Shaping a nanobody against a Plantibacter glutaminase

A tryptophan in a loop of Plantibacter glutaminase offers a broad aromatic surface to the binder considered here, a 119-residue nanobody. All structures and effects on binding below are computed, from a model's assessment of the predicted interface, and none is measured.

Target sequence: MTALHELLVQAAARLQAAGVHDEALAEVYTPRGIPLVKRAPALRPIGRAWRLGVVLVSVDGRLFTAAESTRAVEPKWFNHRSSEVEHRRIAQQAAHRGPFAEGDVVNFEVVELALDEASLRAGSGPLSIVDDTIMLRWAGHDLGLTPLDAYLDDRVSLLIGE

Starting nanobody: EVQLVESGGGVVQPGGSLRLSCAASGSTIRSFAMAWYRQAPGKQRELVALILHSGITNSADSVKGRFTISRVNAKDTVYLQMNSLRPEDTALYYCYMFLDGSLDDESYWGQGTLVTVSS

A model of the two together, with the target as the first chain:
Amino acid sequence: MTALHELLVQAAARLQAAGVHDEALAEVYTPRGIPLVKRAPALRPIGRAWRLGVVLVSVDGRLFTAAESTRAVEPKWFNHRSSEVEHRRIAQQAAHRGPFAEGDVVNFEVVELALDEASLRAGSGPLSIVDDTIMLRWAGHDLGLTPLDAYLDDRVSLLIGE
Amino acid sequence: EVQLVESGGGVVQPGGSLRLSCAASGSTIRSFAMAWYRQAPGKQRELVALILHSGITNSADSVKGRFTISRVNAKDTVYLQMNSLRPEDTALYYCYMFLDGSLDDESYWGQGTLVTVSS
Repeated sequence: MTALHELLVQAAARLQAAGVHDEALAEVYTPRGIPLVKRAPALRPIGRAWRLGVVLVSVDGRLFTAAESTRAVEPKWFNHRSSEVEHRRIAQQAAHRGPFAEGDVVNFEVVELALDEASLRAGSGPLSIVDDTIMLRWAGHDLGLTPLDAYLDDRVSLLIGE
Repeated sequence: EVQLVESGGGVVQPGGSLRLSCAASGSTIRSFAMAWYRQAPGKQRELVALILHSGITNSADSVKGRFTISRVNAKDTVYLQMNSLRPEDTALYYCYMFLDGSLDDESYWGQGTLVTVSS
């Protein structure tokens, strides 16, 4: 068990022990349809993780990003419907109709971050190595670059009410 | 309505010190990251320092060792202690409050407080 893996497992263990709610991870798929009738994209579960700011951690110490999130609740209708509003409504409906508990947070467009040393040195999503320290870019500015262990501890402390 | 109000700006001689304050109303700051930005005349707004919930900080190289960001969550206030001020530090200083996550893209800007460093 690497030091990084142990860090992630311990972060998850703290959250689990404190009873912090995890969230769903999902993938987009197109359900099988009747000929000449197209089906809308749907969401299906692929796991669960706790959101720690810009990353999500699973109970077994895997780390993810998710480009999209929604809640599994019936969407509200709006008078004007921009493409952004309609996109959010479609995603929310897909989560509501899917096999997710009512009110669950569903994260999709999920990417599992590669955590081996070679991947980290090459850059793994928001992760990088600077002077042998694993860093996380949590904001689009260079000052949003923080040691991963410090960032995770900050986010865990916030969620458990430290 | 969430508001950020900066104070503590003014005119100071080179080598002097100022302490900027940013008071939040309409929301607590506990769950937010906090930052100070500055904008000098004719220049782009730049990030000066930031601080996470637990007090982890980072500062721009141009101010490292001279400026210290801090927060007092119980007062919903963030501070910027500015020491060894230089004419280059002359700018309008803004408080910025934001969430660091894709689920809730919530952010707020203050109106700014002017710092002038001149003899």

Numbering is sequential along each chain, with no antibody scheme. The tryptophan is target W138, initially surrounded by binder A33, L50, L52, F98 and D100. Nearby, a target helix presents D154, R155 and L158. Every replacement is made in the binder.

What happens when the starting design takes R30P, F32A and H53Y? The variant is predicted to bind better and becomes the running best. In CDR2, Y53 keeps the histidine's contact with target L158, adds S157 and forms a backbone hydrogen bond to D154. In CDR1, A32 reaches target L158 where phenylalanine had no stable partner, while P30 makes no lasting contact. Binder S31 loses target L158, and binder D100 loses target W138 and Y151. Fuller coverage of the helix may outweigh these losses, though no single replacement can be credited.

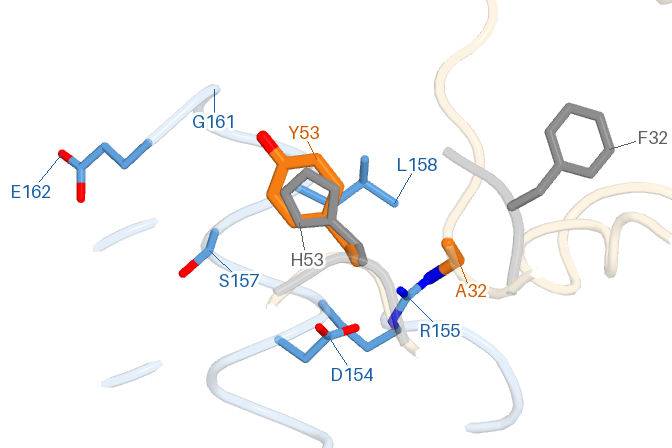
H53Y and F32A beside target D154, S157 and L158, with old side chains gray, new ones orange and target residues blue. Only one of the repeated predictions is pictured each time, with dashes for its possible hydrogen bonds; only those that persist from model to model count as bonds in the text.

How do A32D, Y53N and F98I fare? They come out far behind in the prediction, with no reliable placement on the target. In the running best, A32 and Y53 lie against target L158, and F98 of CDR3 meets target W138 and A139. Putting a charge beside the leucine while removing two rings may undo that packing.

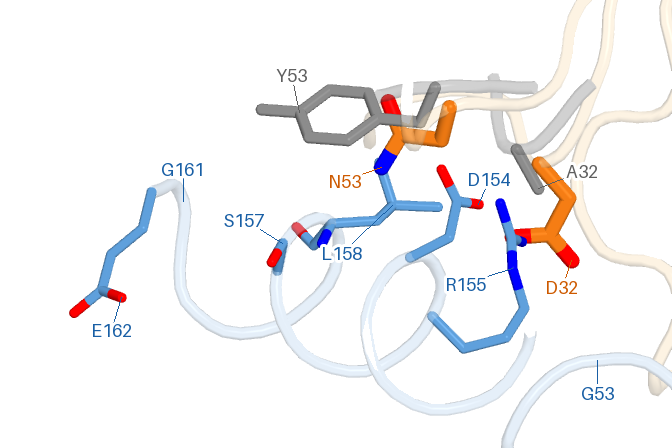
Y53N and A32D, laid onto the earlier pose, near target D154, R155 and L158.

What about S31T, L50I and Y53D? The calculation strongly disfavors them and leaves the pose uncertain. S31 had no regular partner, but L50 of CDR2 touched target W138 and L143, and isoleucine changes its shape. An aspartate at binder position 53 could also repel target D154.

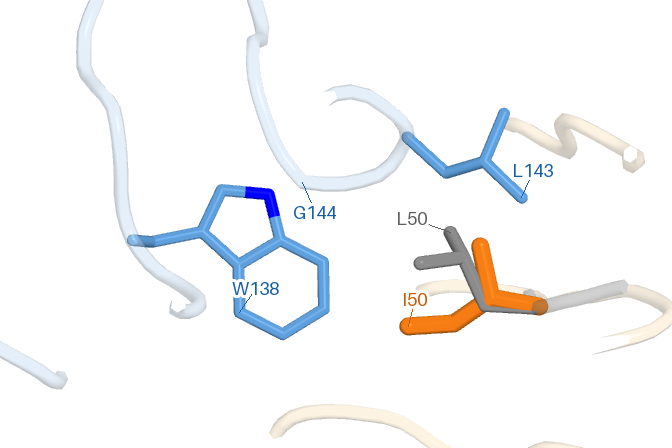
L50I, laid onto the earlier pose, near target W138 and L143.

What do P30V, L52H and N58L do? They bring a large predicted loss, and the nanobody has no dependable pose. P30 had no stable contact, so the CDR2 replacements are likelier causes. Histidine puts a polar ring where L52 met target W138 and D154, and a leucine side chain cannot reproduce N58's hydrogen bond to the backbone of target L143.

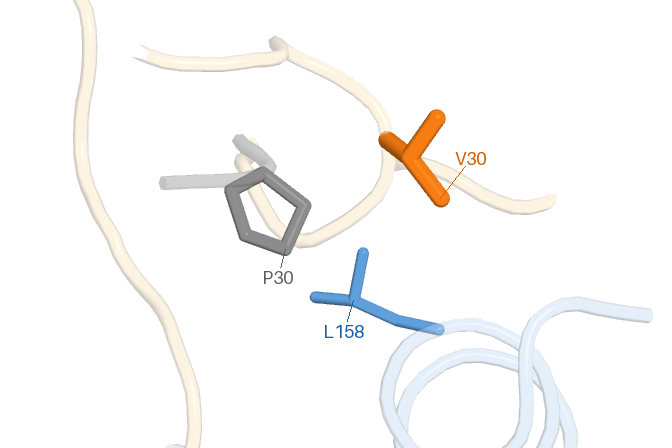
P30V, laid onto the earlier pose, near target L158.

What is the effect of D100E in CDR3? The prediction is about level, so aspartate stays. D100 only grazes the target here, whereas the longer glutamate forms a salt bridge with target R155 and a hydrogen bond to the backbone of target G53. These contacts do not explain the lack of a gain.

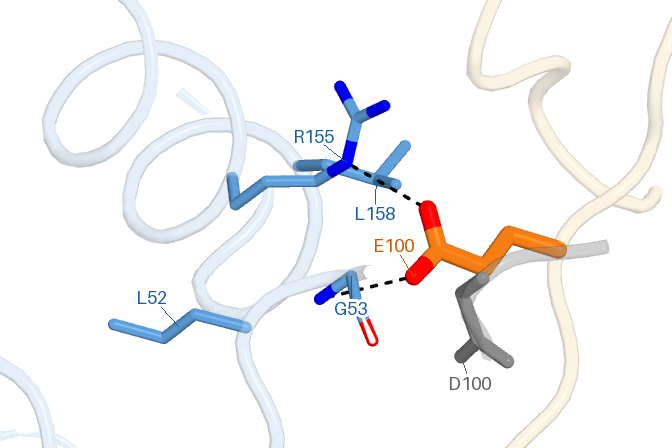
D100E near target G53 and R155.

How does A32P compare? The modelled interface improves, and P32 joins the running best. Like alanine, proline rests against target L158. Elsewhere, binder Y53 gains target E162 and binder D100 settles against target G53. Proline restricts the backbone, so it may hold CDR1 in a shape that helps the neighboring loops fit.

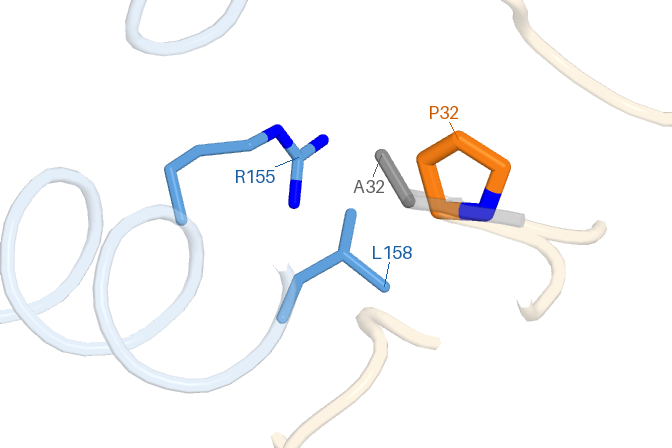
A32P beside target R155 and L158.

What follows from P32D with Y53T? This pair is predicted to bind far worse, and its position on the target is unresolved. Aspartate puts a charge where proline met target L158, and threonine is probably too short to span target S157, L158 and E162 as tyrosine does.

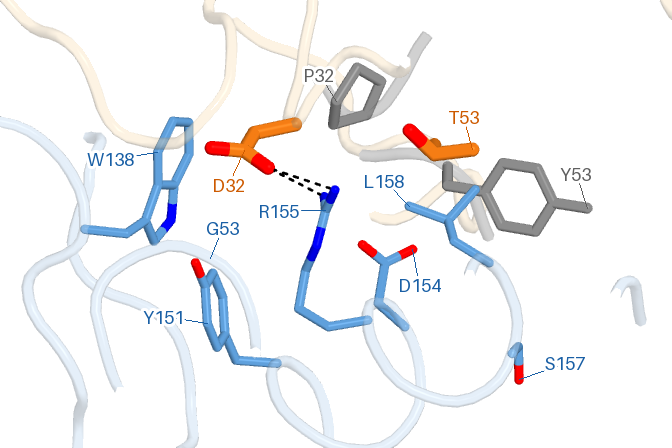
Y53T and P32D near target D154, R155, S157 and L158.

Where do P32A, S54A and F98L leave the design? It falls far behind in the prediction. A32 only brushes the helix, and L98 only skims target W138, where phenylalanine packed. In CDR2, A54 keeps the backbone hydrogen bond to target D154 but lacks the one made by serine's hydroxyl. The trial also reverses the favored proline replacement, so the loss cannot be assigned to one site.

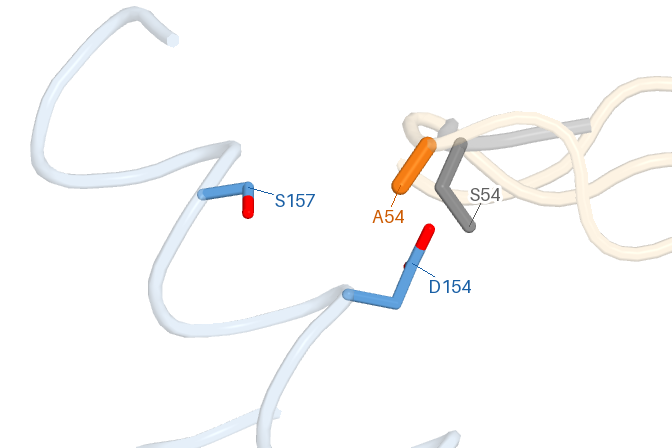
S54A beside target D154 and S157.

What comes of P32I, G101R and L103F? The calculation finds little difference, and none is kept. I32 trades target L158 for G53, W138 and a backbone hydrogen bond to R155. In CDR3, F103 touches the same target residues as leucine: S69, T70, R71 and V105. R101 adds a salt bridge with target E23 but sits near the like charge of target R51, and binder D100 loses its bridge to R155. Gains and losses may cancel.

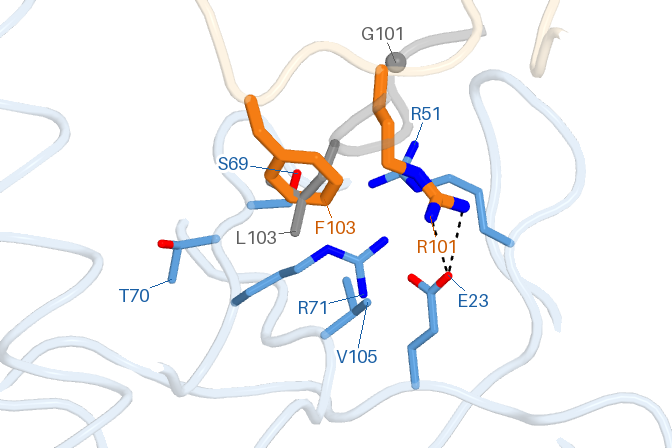
L103F and G101R near target E23, R51, S69, R71 and V105.

And S59A? The modelled interface is essentially unchanged, and serine stays. Either residue at this CDR2 position only grazes target L143, so the hydroxyl seems to contribute little.

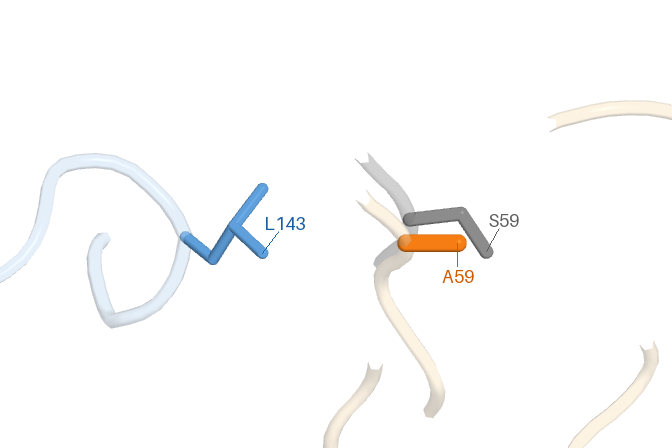
S59A near target L143.

How does the design respond to L50Y and I56Y? The modelled interface deteriorates sharply. Y50 retains target W138 and L143 and adds hydrogen bonds to T146 and the L143 backbone. Y56, also in CDR2, adds target T146 and P147 to isoleucine's contact with A150, while binder N58 stops packing against L143. The contacts do not account for so large a loss, though two bulky rings might crowd this patch.

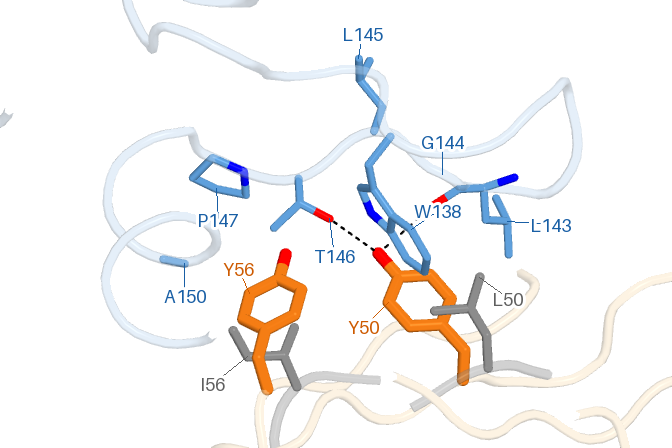
L50Y and I56Y near target W138, L143, T146 and A150.

What results from Y53N with F98M? The predicted loss is large. N53 keeps the backbone hydrogen bond to target D154 and the contact with L158, but gives up S157 and E162. M98 holds target W138 without A139, and binder D100 leaves target G53. Reduced coverage of the helix is a plausible cause, although the trial does not separate the replacements.

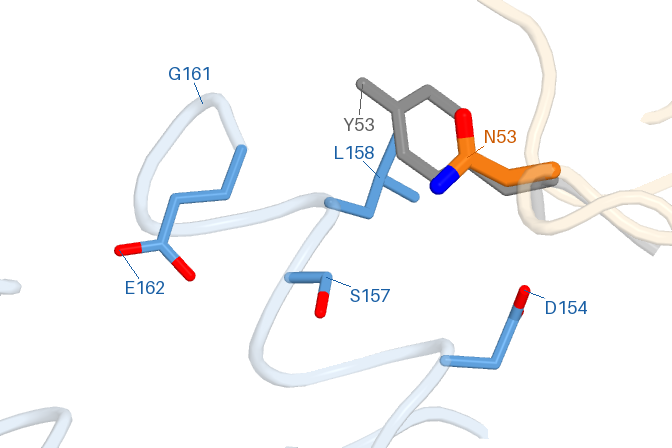
Y53N beside target D154, S157, L158 and E162.

What does D100E do with P32 in place? It comes out about even in the prediction and is not adopted. Both acids touch target G53 and pair with target R155, so the extra length appears to add little. Binder L103 loses its contact with target R71.

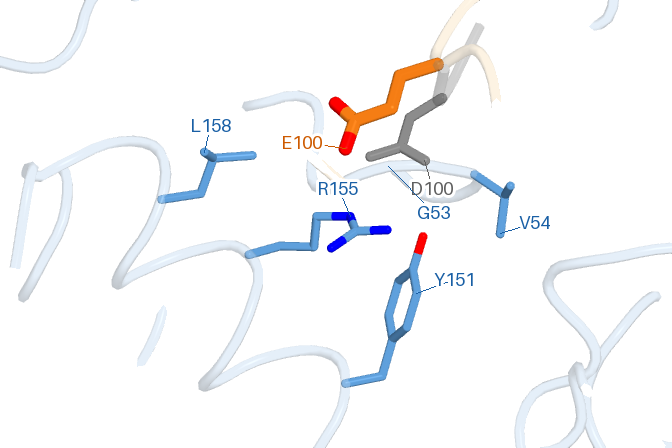
D100E near target G53, Y151 and R155.

What if F98L accompanies D100E? The pair is favored by the calculation, and both enter the running best. L98 gives up phenylalanine's packing against target W138 and A139. E100 keeps the salt bridge with target R155 but leaves target G53, while binder P32 gains contact with R155. Since D100E alone made no clear difference, leucine seems to matter, by itself or with glutamate. The contacts give no clear reason why.

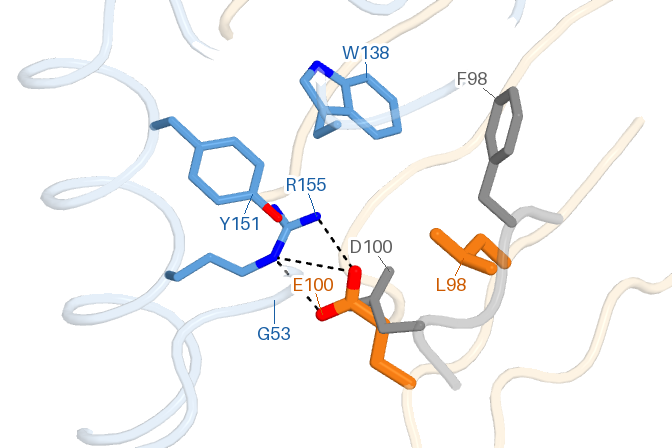
D100E and F98L near target W138 and R155, with the old binder laid onto the new pose.

How does Y53G fare? It is predicted to bind far worse, and no trustworthy pose emerges. Glycine removes the ring that lay across target S157, L158 and E162, and may also loosen CDR2. As a lone replacement, it is the most direct evidence for this tyrosine's importance.

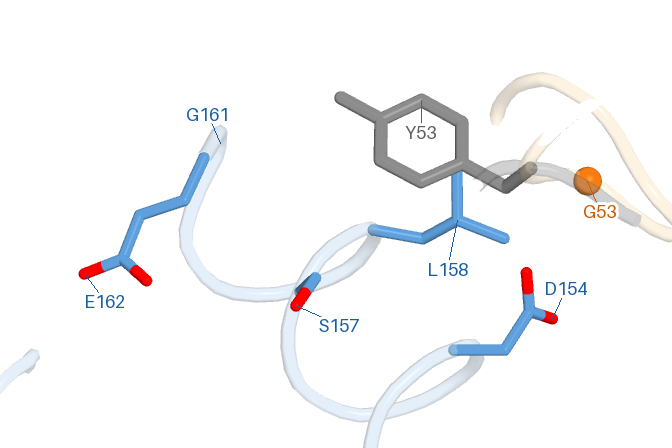
Y53G beside target D154, S157, L158 and E162.

What happens with P32V, L52S and Y53I? They are heavily disfavored by the calculation, which cannot place the nanobody with confidence. The old residues covered target W138, D154, R155 and L158. Serine probably leaves part of the tryptophan bare, while valine and isoleucine may fit the helix less well than the rings they replace.

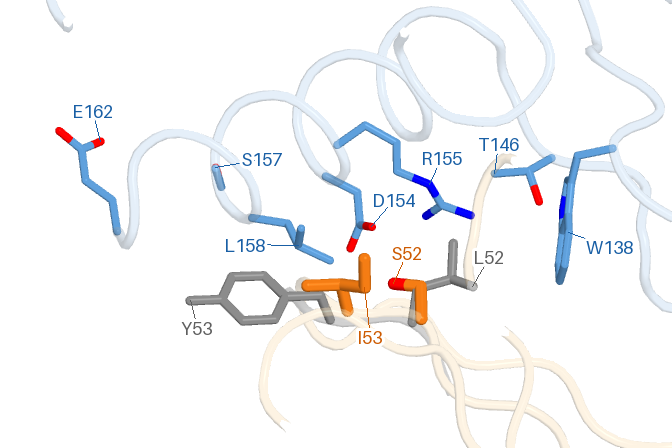
Y53I and L52S, laid onto the earlier pose, near target W138, D154 and L158.

And P32D with Y53W? The variant comes out far behind in the prediction, its pose again in doubt. Aspartate might be expected to pair with target R155, but it replaces proline's nonpolar contact with R155 and L158. Tryptophan remains aromatic yet may be too bulky for tyrosine's place. Either replacement could be responsible.

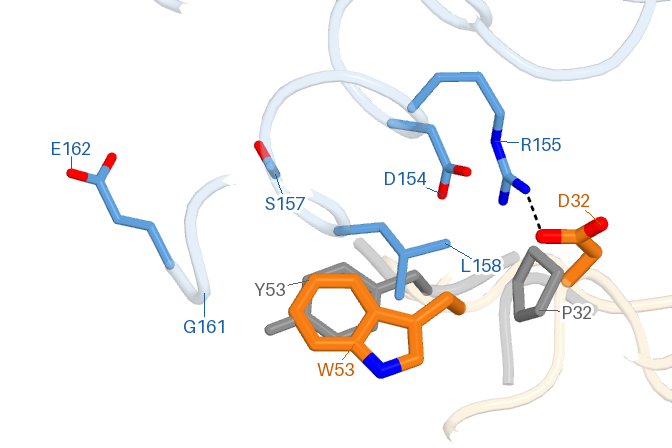
Y53W and P32D near target D154, R155, L158 and E162.

The best design overall carries R30P, F32P, H53Y, F98L and D100E. It is predicted to bind far better than the start, with a confidently modelled interface.

Final nanobody: EVQLVESGGGVVQPGGSLRLSCAASGSTIPSPAMAWYRQAPGKQRELVALILYSGITNSADSVKGRFTISRVNAKDTVYLQMNSLRPEDTALYYCYMLLEGSLDDESYWGQGTLVTVSS

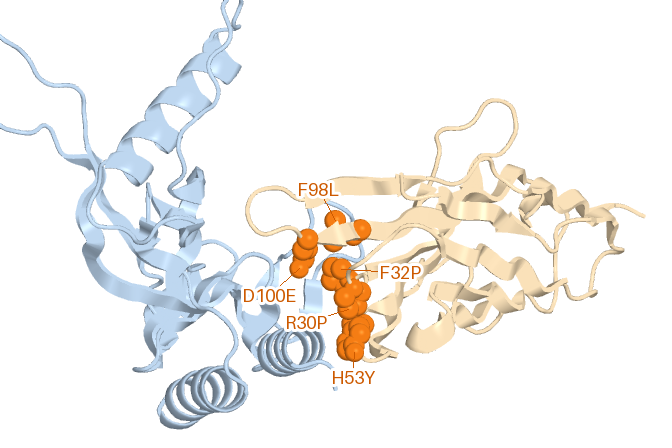
The whole final complex, with the target pale blue, the binder pale orange and side chains that differ from the start as orange spheres.

What, then, does this target want from a binder? Along its helix, the predictions favor tyrosine at binder position 53 across target S157, L158 and neighboring E162, and proline at binder position 32 against R155 and L158. The favored design also has S54 hydrogen bonding to target D154, and an acid at position 100 pairing with target R155, best as glutamate alongside binder L98. Target W138 and L143 are covered by the modest nonpolar side chains of binder A33, L47, L50 and L52, with binder N58 bonding to the L143 backbone.

The predictions argue against giving up Y53 or placing tyrosines at both binder positions 50 and 56. Aspartate at 32, polar residues at 52 and loss of the hydrogen-bonding side chains at 54 and 58 also look unfavorable, though each appears only alongside other replacements. Added contacts alone do not ensure a predicted gain.